Side chains at the interface of a minibinder and adenine phosphoribosyltransferase

How does a small protein cover a surface that mixes greasy side chains, exposed backbone and charges of both signs? That was the problem posed by this site on adenine phosphoribosyltransferase from Bacteroides fragilis. Every structure and every verdict on binding below came from computation, not from experiment.

The target sequence: MIMSKEKLIKSIREVPDFPIPGILFYDVTTLFKDSERLQELSDIMYEMYKDKGITKVVGIESRGFIMGPILATRLGAGFIPIRKPGKLPAETMEESYDKEYGKDTVQIHKDALNENDVVLLHDDLLATGGTMKAACNLVKKLHPKKVYVNFIIELKELNGKQVFENDQDVDIQSVLSL

The starting binder, 78 residues long: MFKIVLWGFDTDKDNLAFAHNTLVAARIYYPNDPEVLALVRKYMQKFKEAVKGPFTFEKAEELMRNFLKELEEILASQ

Computed backbone of the complex, before any changes:
């Protein structure tokens, strides 16, 4: 497990001073293209949640759609998308989160889940946390039994978990920290 | 260096994330430096104004390049 996480981190291409001096760009495509690393990531995520009774995996558009369905199939759960406004074709619920520079709005189908569901909310990256906070609030409007939140990567320096400080009922985990 | 995890600069969302994450990281890295915090506030306001229109990669790159240059100047003077 620890050596596998080291291999995953090592597989991420680091591009210093890109796009400008002073930035360290992490290119995750090199992890996903490597079949062994992709399988290892899938195994780690499965092991984290295999005994939690997950019935629905909810992925946030669009990068949560990469590992979300994979994890859903391994867990024997259904997959539910959360999308930007105007993308879902049937009746929806929506939630907005204020950012320093605007708002994010996300939607889910009204019939996506219910009080019998144990939900795993998934996205690829935890940066500042606002989008996942909105998604979490949105899912809670459908009253599931429990909400777990998972990210592949957390940028710990941005302290995105703080937006959940008052959500003591939510279990939040990341596979990798950069 | 300020860490960015993106899949590229394919959309204005990527450009927004690049700019916003850079400003937030600086605020967190230098939480007790009033000159840095003032600079962050200055550029957060410039960012808020810039996103009222199309927020292209060229605009994001210019804004953040200028921010990081001024940040370096502040840190070098301390």
């Amino acid at each position: 497990m620890i050596m596998s996480k080291e291999k995953l981190i090592k597989s991420i291409r680091e591009v210093p001073d890109f796009p400008i001096p002073g930035i360290l760009f992490y290119d995750v495509t090199t992890l996903f293209k490597d079949s062994e690393r992709l399988q290892e990531l899938s195994d780690i995520m499965y092991e984290m949640y295999k005994d939690k009774g997950i019935t629905k995996v909810v992925g946030i558009e669009s990068r949560g759609f990469i590992m979300g369905p994979i994890l859903a199939t391994r867990l024997g759960a259904g997959f539910i998308p959360i999308r930007k406004p105007g993308k879902l074709p049937a009746e929806t619920m929506e939630e907005s989160y204020d950012k320093e520079y605007g708002k994010d709005t996300v939607q889910i189908h009204k019939d996506a889940l219910n009080e019998n569901d144990v939900v795993l909310l998934h996205d690829d990256l935890l940066a500042t946390g606002g989008t996942m906070k909105a998604a979490c609030n949105l899912v809670k409007k459908l009253h599931p039994k429990k909400v777990y939140v998972n990210f592949i990567i957390e940028l710990k320096e941005l302290n995105g978990k703080q937006v959940f400080e008052n959500d003591q009922d939510v279990d939040i985990q990341s596979v990798l920290s950069l | 260096m300020f860490k960015i995890v993106l899949w590229g600069f394919d959309t204005d969302k990527d450009n927004l994330a690049f700019a916003h994450n850079t400003l937030v990281a600086a605020r967190i890295y230098y939480p007790n430096d009033p000159e840095v915090l003032a600079l962050v506030r200055k550029y957060m306001q410039k960012f808020k104004e810039a996103v009222k229109g199309p927020f292209t990669f060229e605009k994001a790159e210019e804004l953040m390049r200028n921010f990081l240059k001024e940040l370096e100047e502040i840190l070098a003077s301390q």

The binder laid a short strand alongside the target's Gly22 to Tyr26, followed it with a loop, and reached the surrounding surface with three helices. A script chose the swaps, making each design from the running best. All swapped residues belonged to the binder.

1. Lysine 3 to threonine and tyrosine 29 to arginine together raised predicted affinity sharply. On the first helix, Arg29 replaced a hydrogen bond to the target's Glu157 with a salt bridge, a natural match for a carboxylate. On the strand, the shorter Thr3 kept the target's Tyr26 but lost Leu178. This design could not separate their effects, and both were carried forward.

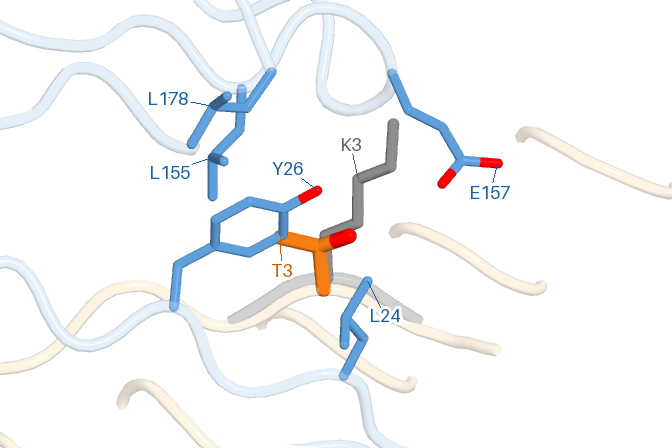
Lysine 3 to threonine near the target's Tyr26 and Leu178, with the old side chain gray, the new one orange and target residues blue. In every panel, a dashed line is a polar contact in that particular model; the text counts only contacts that most of the models share.

2. Lysine 13 to glutamate ranked far lower than the running best. Lys13, on the first helix, had no steady partner, whereas Glu13 hydrogen-bonded to the target's Ser62 and formed a salt bridge with Arg63. But the pose shifted: the binder's Phe9 gained contacts while its Met1 lost the target's Pro16, Asp17 and Gly22. That rearrangement may have cost more than the new bonds repaid.

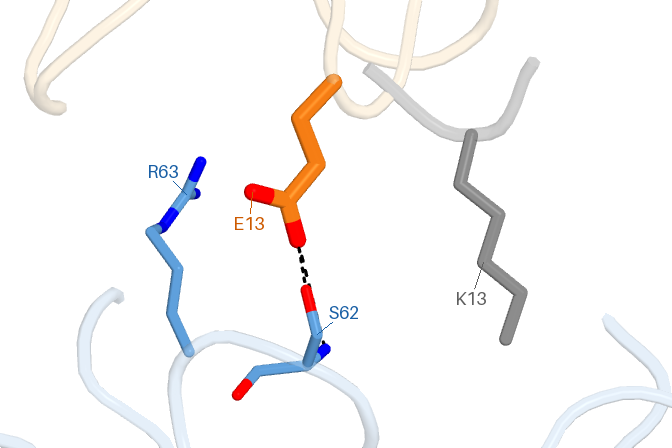
Lysine 13 to glutamate beside the target's Ser62 and Arg63, with the old binder laid onto the new pose.

3. With aspartate 14 to leucine, the modelled interaction got much weaker. This first-helix position lost its salt bridge to the target's Arg63, and leucine found no lasting contact. The binder gained contacts with the target's Tyr101, but its Val5 and Phe9 lost some packing. Leaving the arginine without that opposite charge probably contributed.

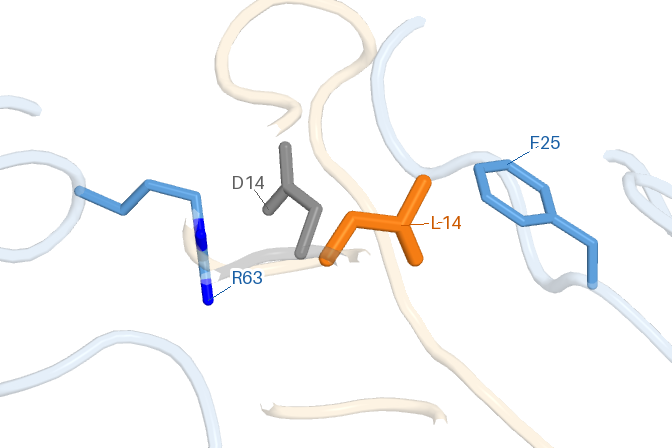
Aspartate 14 to leucine, shown with the target's Phe25 and Arg63.

4. Isoleucine 4 to aspartate and tryptophan 7 to serine sent predicted affinity steeply down. In the strand, Ile4 had rested against the target's Ile23 and Phe25, while the loop's Trp7 had nestled among the target's Val28, Phe32, Arg63 and Ile66. The variant could not be placed reliably. Small polar groups presumably made poor covers for these largely hydrophobic patches.

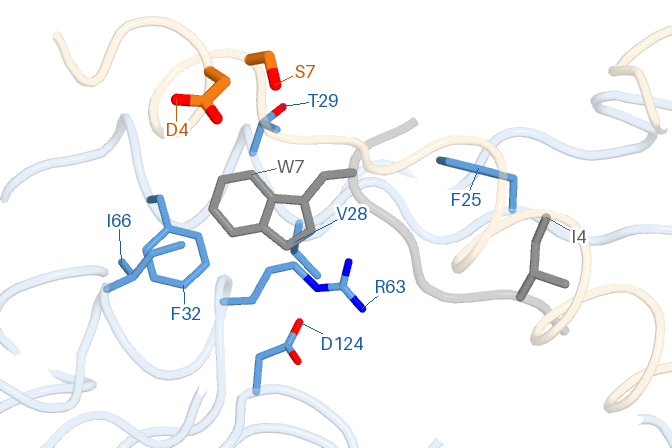
Isoleucine 4 to aspartate and tryptophan 7 to serine, laid onto the earlier pose near the target's Phe25, Phe32 and Arg63.

5. Aspartate 14 to glutamate, with leucine 16 to lysine, left the ranking about level, and neither was kept. Glu14 preserved the salt bridge to the target's Arg63, and nearby Lys16 lay against the target's Tyr101 as leucine had. Together with design 3, this suggested that charge mattered more than length at position 14.

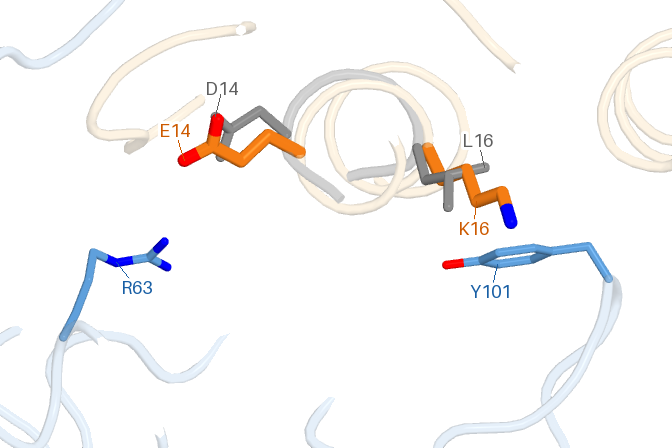
Aspartate 14 to glutamate and leucine 16 to lysine, with the target's Arg63 and Tyr101.

6. Swapping valine 24 to asparagine and arginine 29 to asparagine gave a design that ranked far lower. These first-helix residues had supplied hydrophobic contact with the target's Leu158 and the salt bridge to Glu157. Neutral, polar asparagine seemed ill suited to either job, but the predicted pose was too uncertain to show what happened.

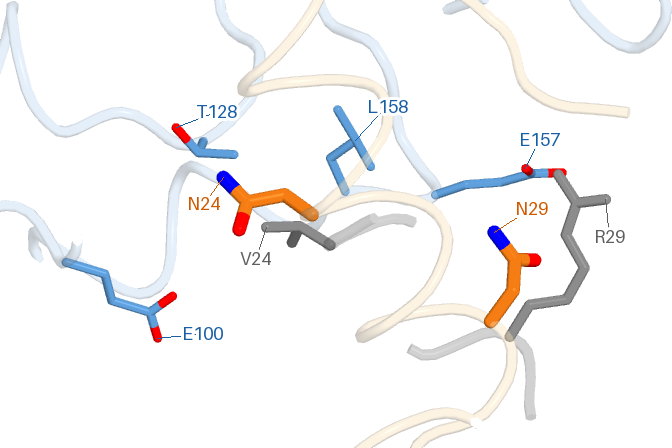
Valine 24 and arginine 29, each to asparagine, near the target's Thr128, Glu157 and Leu158.

7. Arginine 65 to leucine weakened the modelled interaction. Both side chains reached from the third helix to the target's Ile20, and the only contact lost lay elsewhere, between the binder's Phe9 and the target's Phe25. The local contacts did not explain the drop.

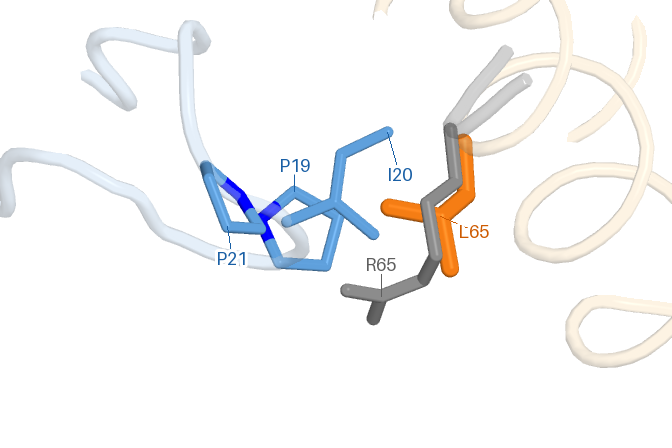
Arginine 65 to leucine beside the target's Pro19, Ile20 and Pro21.

8. Lysine 13 to glutamate, this time with glutamate 61 to threonine, ranked higher. Where lysine had lacked a steady partner, Glu13 formed a salt bridge with the target's Lys84, despite the like charge of nearby Asp104. On the third helix, Thr61 kept the target's Ile20 and added Pro19, plausibly suiting that nonpolar loop better than a carboxylate. Since Glu13 alone had fared badly, its effect appeared to depend on context. Both swaps entered the running best.

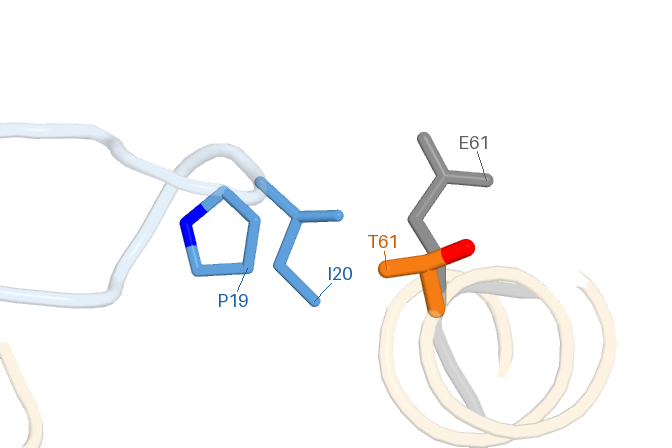
Glutamate 61 to threonine beside the target's Pro19 and Ile20.

9. After methionine 1 to tyrosine and threonine 61 to tyrosine, predicted affinity fell. At the binder's tip, Tyr1 retained methionine's contacts and added a hydrogen bond to the target's Asp17. Tyr61 still met the target's Pro19 and Ile20, but the binder's Leu68 lost the target's Gly22. Extra bulk may have nudged the third helix, though neither swap was tested alone.

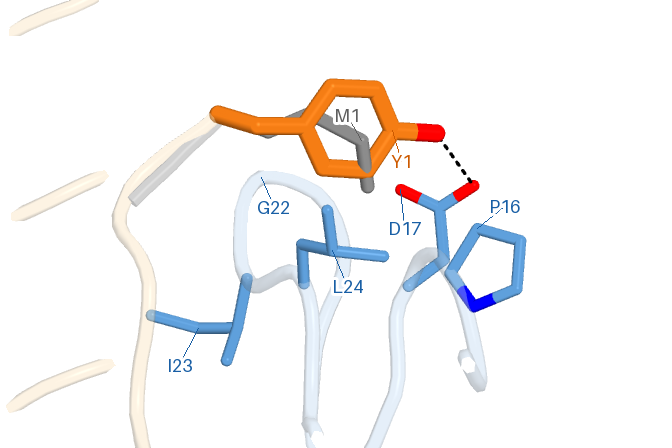
Methionine 1 to tyrosine among the target's Pro16, Asp17 and Gly22 to Leu24.

10. Methionine 1 to glutamine and asparagine 32 to glycine made little difference to the ranking, so the running best stood. Gln1 held the target's Gly22 and Leu24 while giving up Pro16, Asp17 and Ile23. Loop position 32 had no consistent target contact either way. Some of methionine's packing was apparently dispensable.

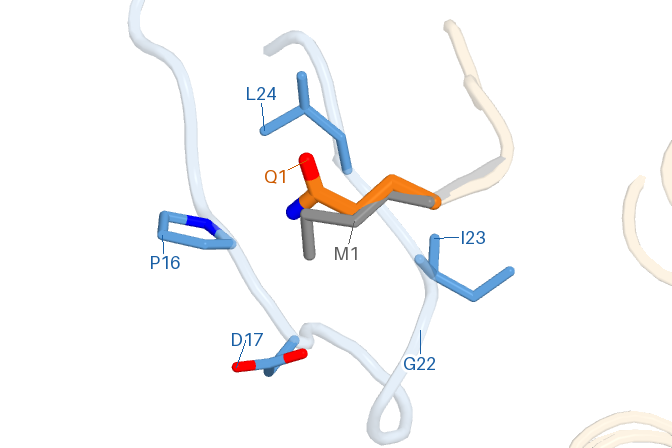
Methionine 1 to glutamine, with the target's Pro16, Asp17 and Gly22 to Leu24.

11. Isoleucine 4 to tryptophan plus aspartate 14 to glutamine ranked lower. Trp4 maintained the strand's backbone hydrogen bonds and contact with the target's Phe25, trading Ile23 for Leu125, Ala127 and Leu155. Neutral Gln14 only grazed the target's Arg63. The missing salt bridge echoed design 3, although the bulky tryptophan could also have been responsible.

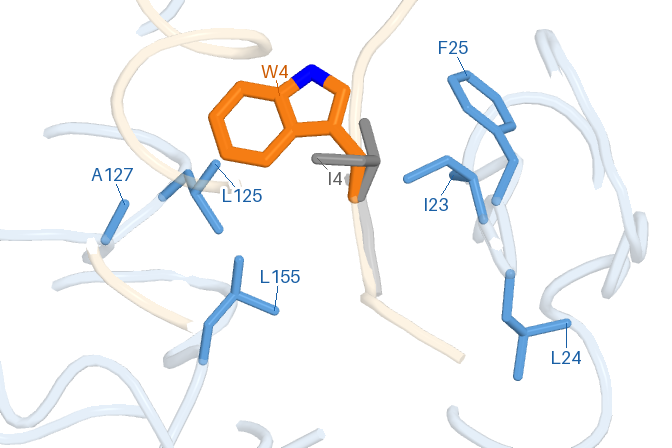
Isoleucine 4 to tryptophan near the target's Ile23, Phe25, Leu125, Ala127 and Leu155.

12. Threonine 3 to lysine strengthened the modelled interaction and was carried forward. Restoring the starting residue kept contact with the target's Tyr26 and recovered Leu178, probably because lysine's long hydrocarbon stem reached farther. It also implied that the gain in design 1 had come from Arg29.

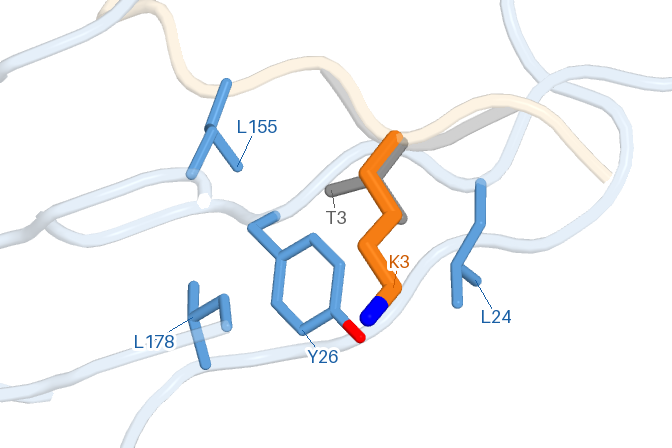
Threonine 3 to lysine with the target's Leu24, Tyr26, Leu155 and Leu178.

13. With methionine 1 to arginine and leucine 6 to glycine, predicted affinity held roughly steady. Arg1 lost the target's Pro16 but formed a salt bridge with Asp17. In the loop, Gly6 exchanged packing against the target's Phe25 for backbone hydrogen bonds with Tyr26 and Val28. Gains and losses may have cancelled, and neither swap was retained.

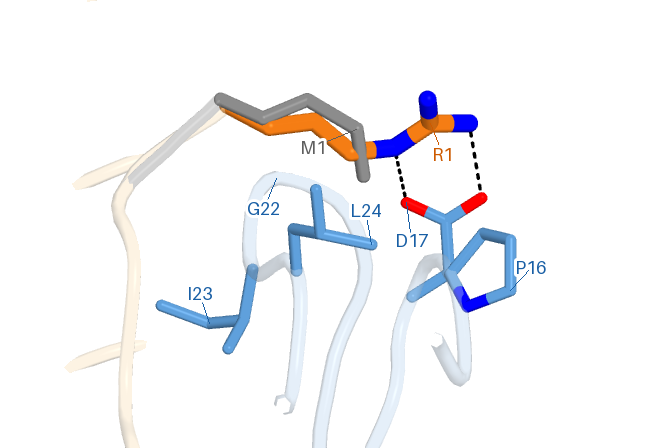
Methionine 1 to arginine near the target's Pro16, Asp17 and Gly22 to Leu24.

14. Leucine 16 to glutamine raised predicted affinity, giving a new running best. Both residues leaned on the target's Tyr101, so the contacts offered no clear explanation. An amide may have been more comfortable than leucine in a partly exposed spot, though polar lysine had brought no net gain there in the paired swap of design 5.

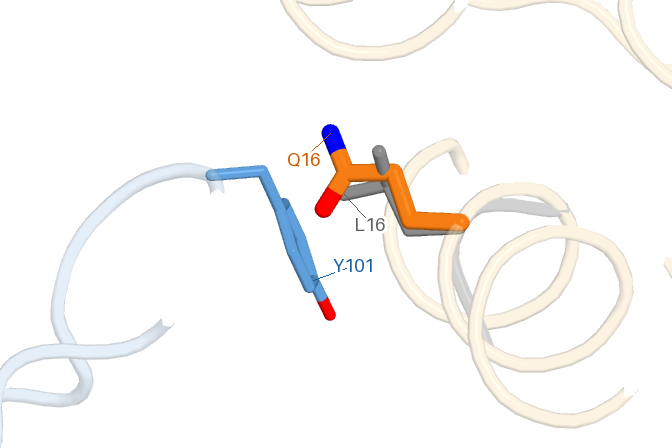
Leucine 16 to glutamine beside the target's Tyr101.

15. Tryptophan 7 to phenylalanine and methionine 64 to tryptophan made the modelled interaction far weaker. Phe7 kept most of tryptophan's neighbours but lost the target's Thr29. On the third helix, Met64 had only brushed the target's Ile20, whereas Trp64 pressed against Ile20, Gly22 and Ile23 and hydrogen-bonded to the Pro21 backbone. A less well filled pocket at position 7, crowding at 64, or both could have outweighed those additions.

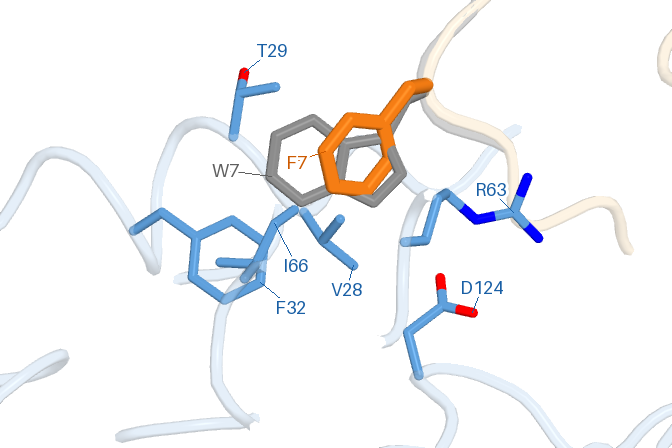
Tryptophan 7 to phenylalanine among the target's Val28, Thr29, Phe32, Arg63 and Ile66.

16. The design combining glutamate 13 to alanine with valine 51 to tryptophan ranked lower. Ala13 gave up the salt bridge to the target's Lys84, while Trp51, on the second helix, met the target's Tyr101 as valine had. The binder's Gln16 and Lys48 gained hydrogen bonds, but its His20 lost packing against the target's Glu100. The lost charge pair was a plausible cause, as was the added bulk.

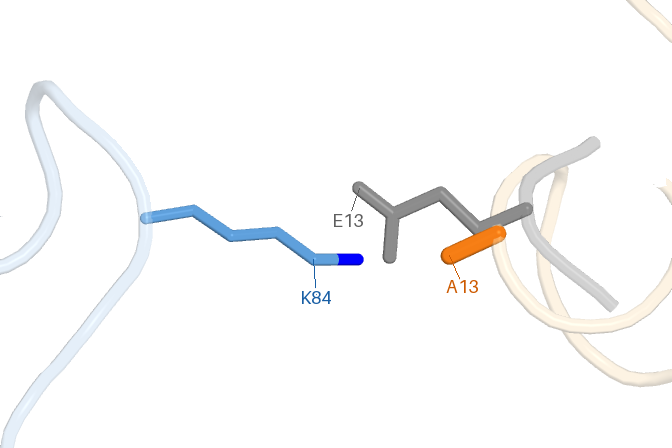
Glutamate 13 to alanine beside the target's Lys84.

17. Leucine 6 to tyrosine and phenylalanine 57 to tyrosine caused a large fall in predicted affinity. Tyr6 stayed against the target's Phe25 and added a backbone hydrogen bond with Tyr26, and the third helix's Tyr57 remained on the target's Pro19. Elsewhere, however, the binder's Phe9 lost the target's Phe18, and its Glu13 lost the bridge to the target's Lys84. The larger side chains may have disturbed the wider fit.

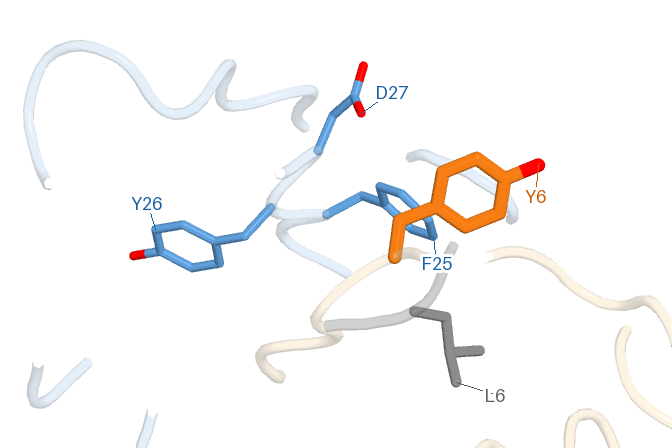
Leucine 6 to tyrosine near the target's Phe25, Tyr26 and Asp27.

Design 14 was the best overall, ranking far higher than the start with a confidently predicted interface. It differed by lysine 13 to glutamate, leucine 16 to glutamine, tyrosine 29 to arginine and glutamate 61 to threonine.

Its sequence: MFKIVLWGFDTDEDNQAFAHNTLVAARIRYPNDPEVLALVRKYMQKFKEAVKGPFTFEKATELMRNFLKELEEILASQ

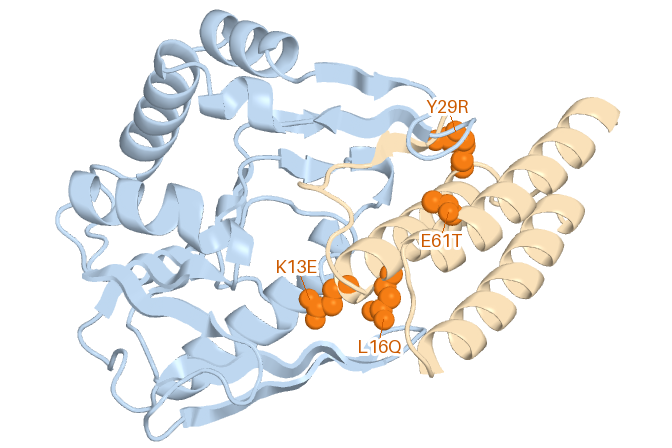
The final complex, with the target pale blue, the binder pale orange and side chains that differ from the start as orange spheres.

What did this target want from a binder? The predictions favored a strand whose positions 2 and 4 paired with the backbone of the target's Gly22, Leu24 and Tyr26. Around that pairing, they favored a long side chain at 3, hydrophobic isoleucine at 4 and tryptophan at 7, although the evidence for the last two came from paired swaps.

Along the binder's first helix, they favored complementary charges: an acid at 14 for the target's Arg63, arginine at 29 for its Glu157, and glutamate at 13 for its Lys84, the last when accompanied by the small, neutral Thr61. Glutamine at 16 was preferred to leucine against the target's Tyr101, while binder position 1 appeared fairly tolerant.

The predictions disfavored designs that removed those salt bridges or put small polar residues on the hydrophobic patches, and they preferred arginine to leucine at 65. Every design that introduced a larger aromatic side chain also ranked lower, always alongside a second swap and even when it gained a hydrogen bond. A new contact was best judged together with whatever the rest of the interface gave up.